The target is a YbgC/FadM family acyl-CoA thioesterase from Sutterella.

Target sequence: MSQFTARFPVHIYWEDTDAGGIVYHSNYLKYMERARSDLMRRLAVSQAGELTNPDGQLFVAASVSIRYRRAARLDDDLTVVTRVKQLRRASIVFEQNVVNAKGELVTEGEVRVGCVNRSTLAPSAMKDELYERICRLLDEAEAPAN

Starting minibinder sequence: GSKTPLEKIKEIAKKIVEERGESLTEFENKVGKLEEDKDGIIKLVVQPDALENAELMEAAFDVLDEAEAEYAKDPNKPAQFKQYDV

A model of the two together, with the target as the first chain:
């Protein structure tokens, strides 16, 4: 598997917690989504530009599997660690693990996102430029350690 | 040869769909039809009812991805159809 990982910091604020003082479990889906969106932006994919392009493409969550391992609480510093588990022409499977400041696993996730045409929502292979950028990123992660 | 990438991908998709227990015609009527845009990007034009059915949309992505992954093994494919192993 690829050694590439993307790290996305999430600080826990009051609004993230329930009456029991822990992060609402559904918020982890939001953190994971932000992490994926941040990664796509770093690959120089303009998501806003795709929304205004008649031939634009979007990624939608096709499936999500998530397991909650540990509570997180107000003022915790979490990191969403994202890696590409599978790359296909019309979908990507991400492994997304949320870790706390001690490096402990808070939440495990596997998310399949599908590429769709913006105007029709039809499943579509990614544009070549995006696909090639992802491939180059993964190839760099496979370079020898030095 | 003489077949376009879309034609070859459709042949592969037919096999994939049949392995799932349907004919290509049944899949196309229920889920959608493979098409190619002006830039050679393969897409699956879905039936309106399929857009509102998560299981049919999952099948759409599976067939599209698997057909393109199998086509990527063709030594004569255009470069745009190369696929990386992660």
């Amino acid at each position: 598997m690829s050694q590439f990982t993307a790290r996305f910091p999430v600080h826990i604020y009051w609004e993230d917690t329930d009456a029991g003082g822990i992060v609402y479990h559904s918020n982890y889906l939001k953190y994971m989504e932000r992490a994926r969106s941040d990664l796509m932006r770093r690959l120089a994919v303009s998501q806003a530009g795709e929304l205004t392009n008649p031939d634009g493409q979007l990624f939608v969550a096709a499936s999500v599997s998530i397991r909650y391992r540990r509570a997180a609480r107000l003022d915790d510093d979490l990191t969403v660690v994202t890696r590409v588990k599978q790359l296909r022409r019309a979908s990507i499977v991400f492994e997304q693990n949320v870790v706390n400041a001690k490096g402990e696993l808070v939440t495990e996730g596997e998310v399949r996102v599908g590429c769709v045409n913006r105007s029709t929502l039809a499943p579509s292979a990614m544009k070549d430029e995006l696909y090639e950028r992802i491939c180059r990123l993964l190839d760099e992660a496979e370079a020898p350690a030095n | 040869g003489s077949k376009t990438p879309l034609e070859k991908i459709k042949e592969i998709a037919k096999k994939i769909v049949e392995e799932r227990g349907e004919s290509l015609t049944e899949f196309e009527n229920k889920v959608g039809k493979l098409e190619e845009d002006k830039d050679g990007i393969i897409k699956l034009v879905v039936q309106p009812d399929a857009l509102e059915n998560a299981e049919l949309m999952e099948a759409a992505f599976d067939v599209l991805d698997e057909a393109e992954a199998e086509y990527a093994k063709d030594p004569n494919k255009p470069a745009q159809f190369k696929q990386y192993d992660v």

All structures here are computed rather than measured, and every reported effect rests on an interface score from a model that predicts structure.

## Trial 1: Positions 41, 51 and 69

Ile41→Asn/Leu51→Ile/Ala69→Gly is inferior by the score to the starting design, which remains the incumbent, or best design so far. Originally, the binder's strand residue Ile41 rests on target Ala125, while its helical Leu51 meets target Leu121 and Ala69 grazes target Arg88. The variant has no reliable predicted placement. Asparagine makes a nonpolar contact polar, and both isoleucine and glycine suit a helix less well than the residues they replace, so any of the three could contribute.

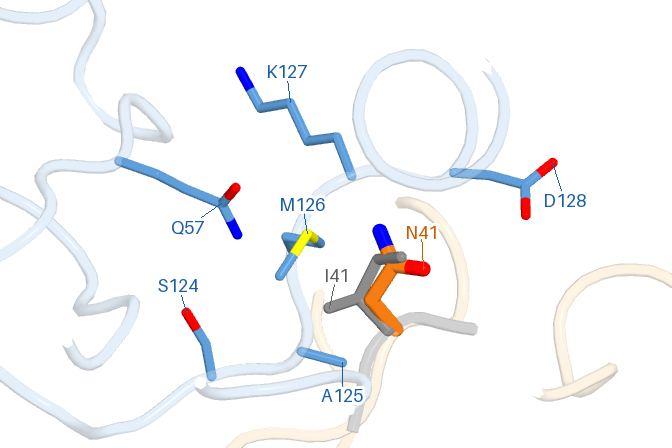
Ile41→Asn near target Ser124, Ala125 and Lys127, with the old side chain gray, the new one orange and target residues blue. Each close-up shows one of several predicted models, with close polar atoms joined by dashes; some don't hold up in repeat predictions, and the text doesn't count them.

## Trial 2: Positions 66, 84 and 86

By the score, Glu66→Ser/Tyr84→Phe/Val86→Leu is far inferior. In the incumbent's tail, Tyr84 lies against target Cys135 and hydrogen-bonds to target Asp139, and Val86 sits on the target strand from Val84 to Leu87. Helical Glu66 has no lasting contact. Phenylalanine lacks the tyrosine hydroxyl, and leucine may fit the strand differently, but the model cannot place the variant with confidence, leaving the cause open.

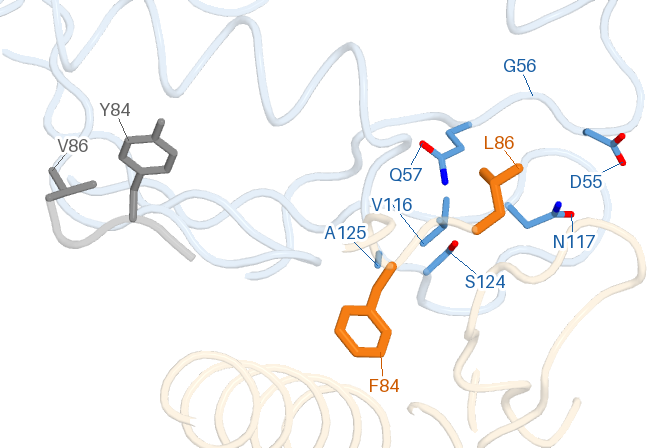
Val86→Leu/Tyr84→Phe, with the variant laid onto the earlier design's pose and target Asp55, Gln57, Val116 and Ser124 drawn.

## Trial 3: Positions 58, 64 and 83

Glu58→Leu/Leu64→Val/Gln83→Leu also proves far inferior, and its binding geometry is uncertain. Binder Glu58 and Gln83 only brush the target in the incumbent, whereas Leu64, on the fourth helix, nestles against target Ala90, Pro123 and Ser124. Valine is shorter and a poorer helix former, which makes it a plausible suspect, though it is not tested alone.

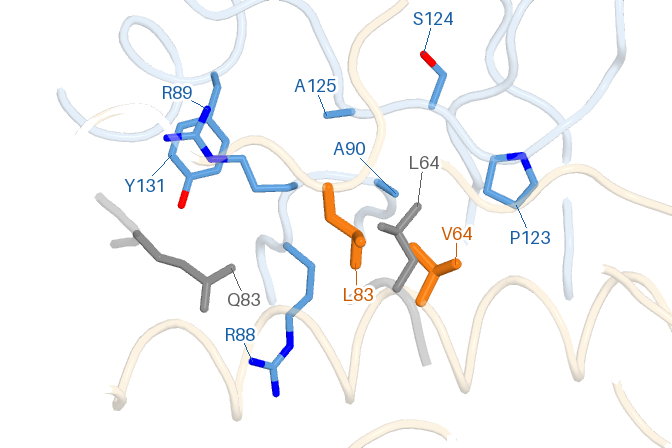
Leu64→Val/Gln83→Leu with target Arg89, Ala90, Pro123 and Tyr131.

## Trial 4: Positions 57, 81 and 84

The score rates Met57→Leu/Phe81→Tyr/Tyr84→Phe far inferior to the incumbent. Before the change, the binder's helical Met57 leans on target Pro123 and its loop residue Phe81 skims target Arg89. Afterwards no dependable arrangement emerges. As in trial 2, removing the hydroxyl at binder position 84 may forfeit the bond to target Asp139, but branched leucine could also fit Pro123 less well than flexible methionine.

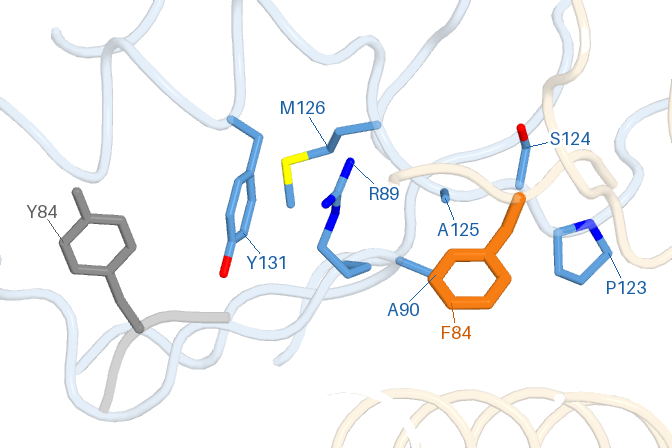
Tyr84→Phe, with the variant superposed on the earlier design's pose and target Arg89, Met126 and Tyr131 drawn.

## Trial 5: Positions 42, 51 and 61

Ile42→Ala/Leu51→Arg/Phe61→Ile yields a far inferior design that the model cannot confidently dock. In the incumbent, binder Phe61 extends from the fourth helix across target Ala90, Gly114, Cys115, Val116 and Pro123. A flat ring suits the surface that a glycine leaves open, and isoleucine probably covers less of it. Arginine also brings charge toward target Leu121. Binder Ile42 bonds to target Ala125 through its backbone, which alanine retains, although it favors a strand less.

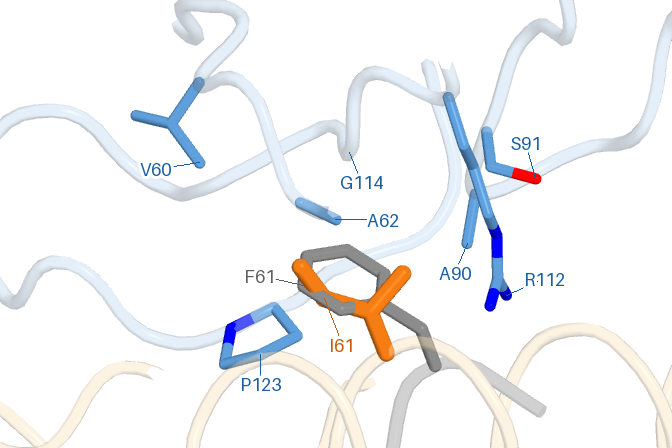
Phe61→Ile with target Ala90, Arg112, Gly114 and Pro123.

## Trial 6: Positions 45, 61 and 80

With Val45→Ile/Phe61→His/Gln80→Ser, the design is far inferior by the score. In the incumbent, binder strand residue Val45 hardly reaches target Ala122, and loop residue Gln80 has a backbone hydrogen bond to target Arg89. Histidine keeps a ring at position 61, but a smaller, more polar one. Together with trial 5, this hints that the patch needs a large nonpolar face, although neither variant isolates the position or gives a trustworthy structure.

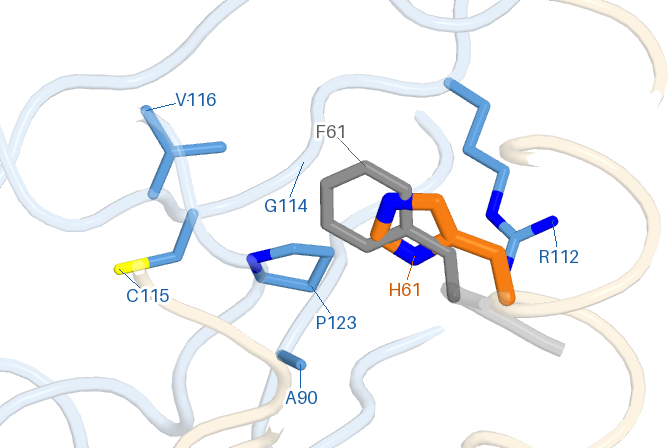
Phe61→His overlaid on the earlier design's pose, with target Gly114, Cys115, Val116 and Pro123.

## Trial 7: Positions 43, 45 and 65

Lys43→Leu/Val45→Ile/Asp65→Gly is far inferior, with no settled placement on the target. The incumbent's Asp65, on the fourth helix, forms a salt bridge with target Arg112 and hydrogen-bonds to target Ser91 and the backbone of Ala90. Glycine can supply none of these side-chain interactions and tends to loosen a helix. That is the likeliest explanation, though the binder strand changes too, both at Val45 and where Lys43 lies on target Ser124.

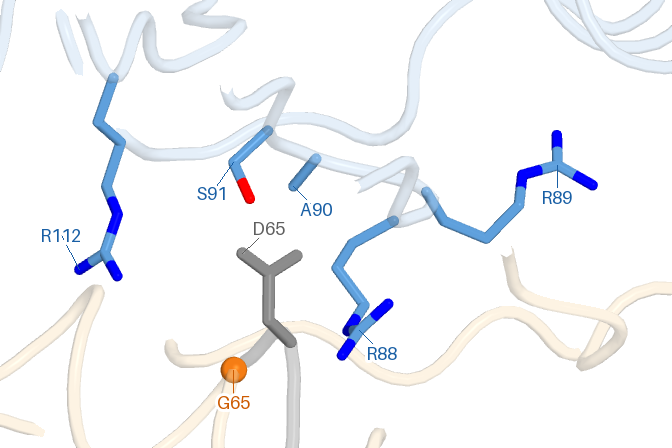
Asp65→Gly with target Arg88, Ala90, Ser91 and Arg112.

## Trial 8: Position 84

The single substitution Tyr84→Lys is superior by the score and becomes the incumbent. This tail residue keeps its backbone hydrogen bond to target Tyr131 and its packing on Cys135. Where tyrosine hydrogen-bonds to target Asp139, lysine forms salt bridges with both Asp139 and Glu142, and it also touches Leu138. Lysine appears to suit both characters of this target helix, laying its hydrocarbon stem on the nonpolar residues and offering its charged tip to the acidic ones. Elsewhere, binder Gln80 comes to rest on target Asp128.

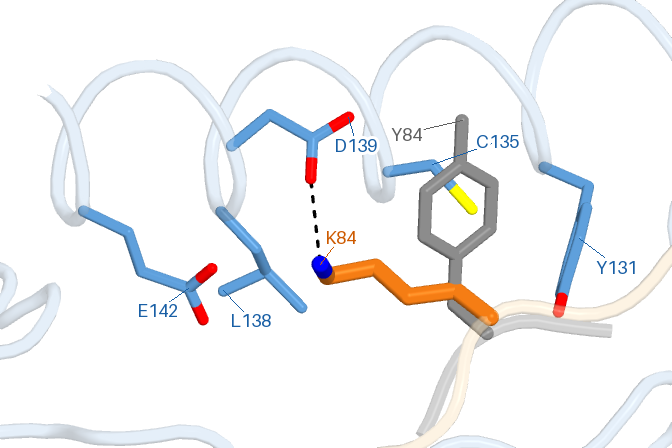
Tyr84→Lys with target Tyr131, Cys135, Leu138, Asp139 and Glu142.

## Trial 9: Positions 51, 64 and 80

Against the new incumbent, Leu51→Val/Leu64→Arg/Gln80→Phe is far inferior, and its position on the target is unresolved. Arginine puts a long, charged side chain where binder Leu64 fits against target Ala90 and Pro123, a poor chemical match. Phenylalanine cannot reproduce the side-chain hydrogen bonding available to Gln80, which now bonds to target Asp128, and valine shortens the reach toward target Leu121. These effects cannot be separated.

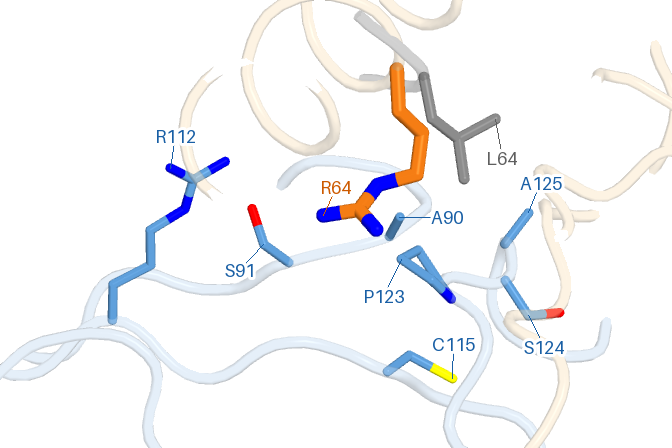
Leu64→Arg laid onto the earlier design's pose, with target Ala90, Pro123 and Ser124.

## Trial 10: Position 46

Val46→Pro leaves the score essentially level and is not carried forward. On the binder's strand, valine touches target Pro123, whereas proline touches the neighboring Ala122. Binder Val86 gains contact with target Leu138, but Gln80 no longer packs on target Asp128, and binder Asp39 approaches the like-charged target Asp55. One small nonpolar contact seems able to stand in for another here.

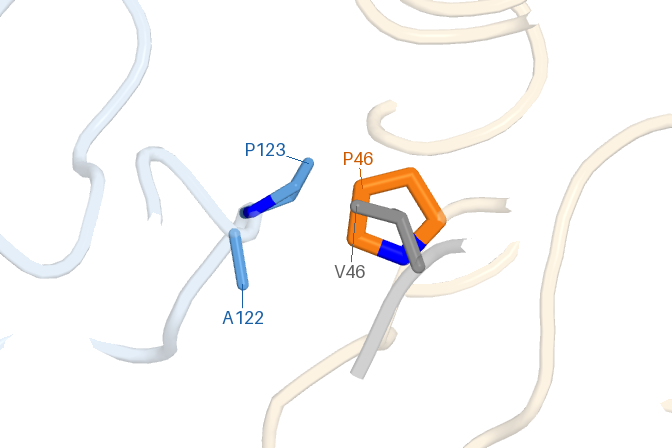
Val46→Pro with target Ala122 and Pro123.

## Trial 11: Positions 58, 62 and 83

Glu58→Trp/Asp62→Trp/Gln83→Phe comes out far inferior by the score. On the incumbent's fourth helix, Asp62 forms a salt bridge with target Arg112 and Glu58 lies at the edge of that same residue. In the tail, Gln83 contacts target Arg89 and Tyr131. No credible complex is predicted for the variant. The tryptophans remove negative charge beside the arginine and may crowd it, so added bulk is probably a poor exchange for charge pairing.

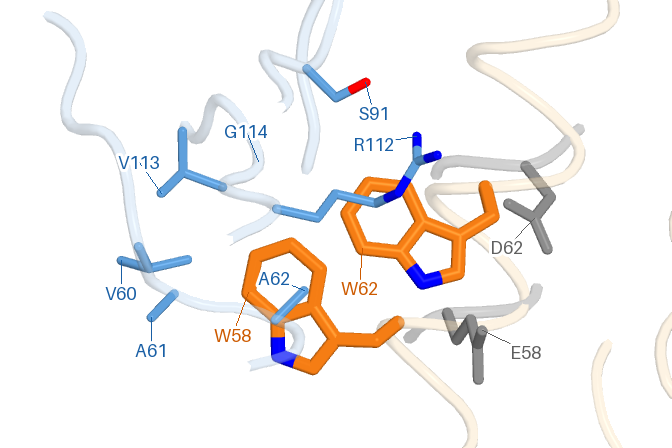
Glu58→Trp/Asp62→Trp with target Val60, Ala62, Ser91 and Arg112.

## Trial 12: Positions 2, 43 and 59

Ser2→Pro/Lys43→Gln/Ala59→Ser is superior by the score, and all three substitutions pass into the incumbent. Binder positions 2, near the N-terminus, and 59, on the fourth helix, have no persistent target contact before or after. On the strand, Gln43 keeps lysine's packing on target Ser124 and adds a hydrogen bond to it. An amide pairs well with serine, so this may explain the gain, but it is not isolated. The shifts at binder Asp39, Gln80 and Val86 seen in trial 10 recur, and they accompanied no improvement there.

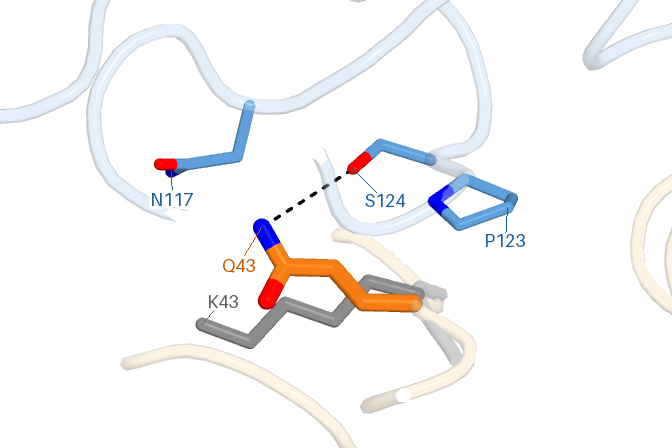
Lys43→Gln with target Asn117, Pro123 and Ser124.

## Trial 13: Positions 24, 52 and 68

The score finds Leu24→Phe/Glu52→Lys/Glu68→Met superior, making this variant the incumbent. The binder's helical positions 24 and 52 make no sustained contact with the target in either design. On the fourth helix, Met68 preserves glutamate's packing against target Arg89 and also reaches target Ala125, while binder Phe61 loses touch with target Ala90. A flexible nonpolar chain plausibly fills the space between the arginine's stem and the alanine, though the other two substitutions could help indirectly, through the fold or overall charge.

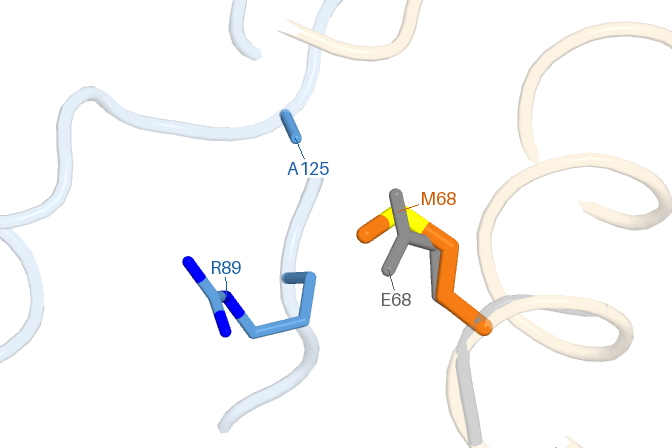
Glu68→Met with target Arg89 and Ala125.

## Trial 14: Positions 60, 64 and 84

Ala60→Tyr/Leu64→His/Lys84→Met is far inferior to that design, and the model offers no firm binding mode. Binder Ala60 only just reaches target Pro123 and Leu64 packs on it, so two rings on this helix face may crowd the proline. Methionine resembles the stem of Lys84 but lacks the charge that pairs with target Asp139 and Glu142.

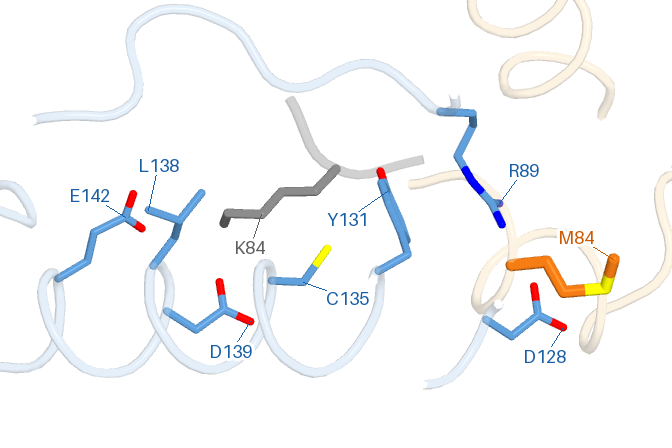
Lys84→Met superposed on the earlier design's pose, with target Cys135, Leu138, Asp139 and Glu142.

## Trial 15: Positions 64, 68 and 84

A far inferior score follows Leu64→Tyr/Met68→Trp/Lys84→Met. Large aromatics replace the binder's aliphatic side chains that fit against target Pro123 and Ala125, and the tail again loses its positive charge at position 84. The predicted complex is too uncertain to show which matters. Smaller, charged and aromatic replacements for Leu64 have each appeared in much poorer designs, suggesting a tight fit, though always alongside other substitutions.

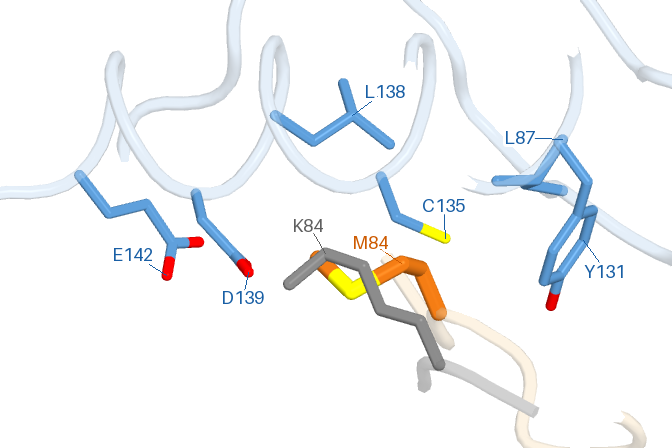
Lys84→Met with target Leu87, Cys135, Asp139 and Glu142.

## Trial 16: Positions 65, 68 and 84

Asp65→Tyr/Met68→Ile/Lys84→Glu likewise scores as far inferior and has no convincing placement. Tyrosine removes the binder carboxylate that engages target Ser91 and Arg112, and isoleucine may not span target Arg89 and Ala125 as methionine does. Glutamate reverses the charge facing target Asp139 and Glu142, where repulsion would be expected to replace attraction.

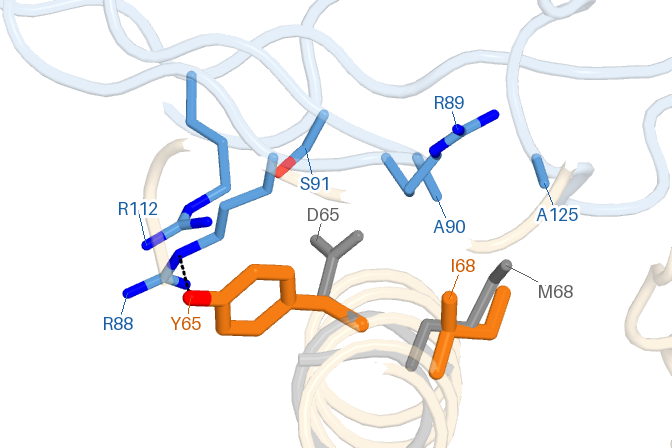
Asp65→Tyr/Met68→Ile with target Arg89, Ser91, Arg112 and Ala125.

## Trial 17: Positions 41, 83 and 84

By the score, Ile41→Asp/Gln83→Val/Lys84→Val is inferior. Binder Val84 retains the backbone bond to target Tyr131 and the contact with Cys135, but loses Leu138 and the salt bridges to Asp139 and Glu142. Val83 still rests on target Arg89. On the binder strand, Asp41 trades packing on target Ala125 and Lys127 for a salt bridge to Lys127, at the price of sitting near the target's acidic Asp128. Binder Asp37 and Asp39 also pair with Lys127, and Asp39 leaves target Asp55. These gains apparently do not repay the losses.

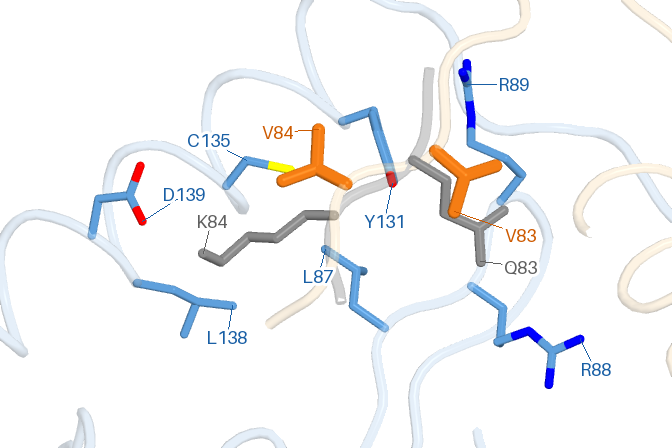
Lys84→Val/Gln83→Val with target Arg89, Tyr131, Cys135 and Asp139.

## Trial 18: Positions 68, 83 and 84

Met68→Asp/Gln83→Arg/Lys84→Tyr is far inferior by the score. Binder Asp68 still touches target Arg89 but no longer Ala125. Arg83 packs on target Arg89 and Tyr131, bringing positive charges together, and the backbone hydrogen bonds from binder Gln80 and Lys82 to Arg89 disappear. Tyr84 packs broadly, including on target Leu87, but makes only hydrogen bonds to Asp139 and Glu142 in place of salt bridges. Trial 8 already favors lysine there, and disturbance around Arg89 probably adds to the decline.

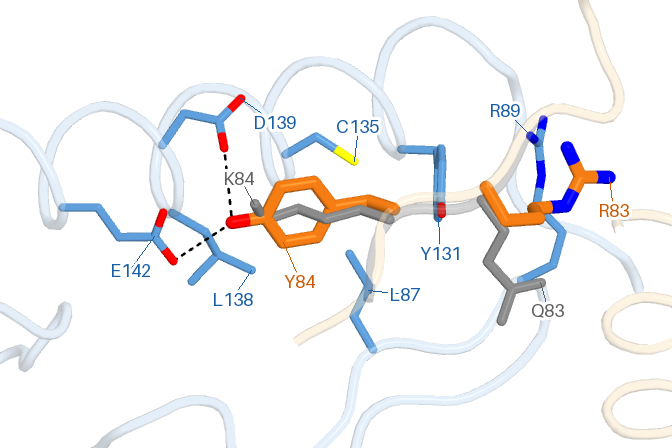
Lys84→Tyr/Gln83→Arg with target Leu87, Arg89, Tyr131, Asp139 and Glu142.

## The resulting design and the target's preferences

The best design is that of trial 13, carrying Ser2→Pro/Leu24→Phe/Lys43→Gln/Glu52→Lys/Ala59→Ser/Glu68→Met/Tyr84→Lys. It is far superior to the start by the score, and its interface is predicted with confidence.

Final sequence: GPKTPLEKIKEIAKKIVEERGESFTEFENKVGKLEEDKDGIIQLVVQPDALKNAELMESAFDVLDEAMAEYAKDPNKPAQFKQKDV

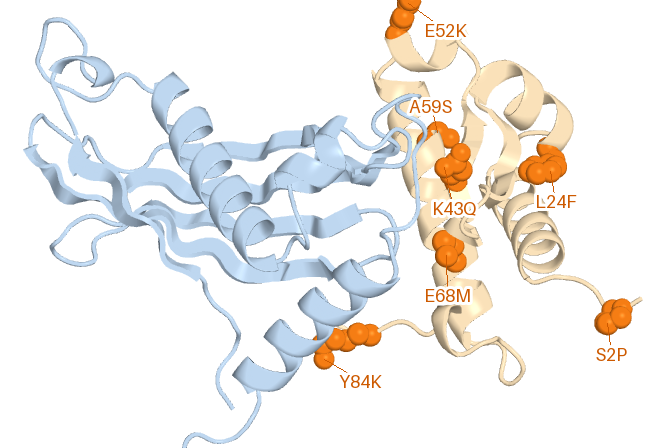
The whole final complex, with the target pale blue, the binder pale orange and side chains that differ from the start as orange spheres.

The predictions favor a binder that engages this target with a strand, a helix and a tail. The strand pairs its backbone, at positions 42 and 44, with target Ala125 and Pro123. It carries nonpolar Ile41, a hydrogen-bonding Gln43 beside target Ser124, and either valine or proline at 46.

The helix presents a nonpolar face: Phe61 over target Gly114 to Val116, Met57 and Leu64 against Pro123, and Met68 between Arg89 and Ala125. Alongside, the acidic Asp62 and Asp65 meet target Arg112.

The tail holds target Arg89 through the backbone of positions 80 and 82 and lays Val86 on the target strand. At position 84, the predictions favor a long, positively charged side chain that crosses target Cys135 and Leu138 to reach Asp139 and Glu142. Lysine there is the only improvement traced to a single substitution.

The remaining preferences are inferred from combined changes. The predictions disfavor reshaping Phe61 or Leu64, removing the acids facing Arg112, crowding the helix face with aromatics, placing positive charge at binder position 83 beside target Arg89, and making position 84 neutral or acidic.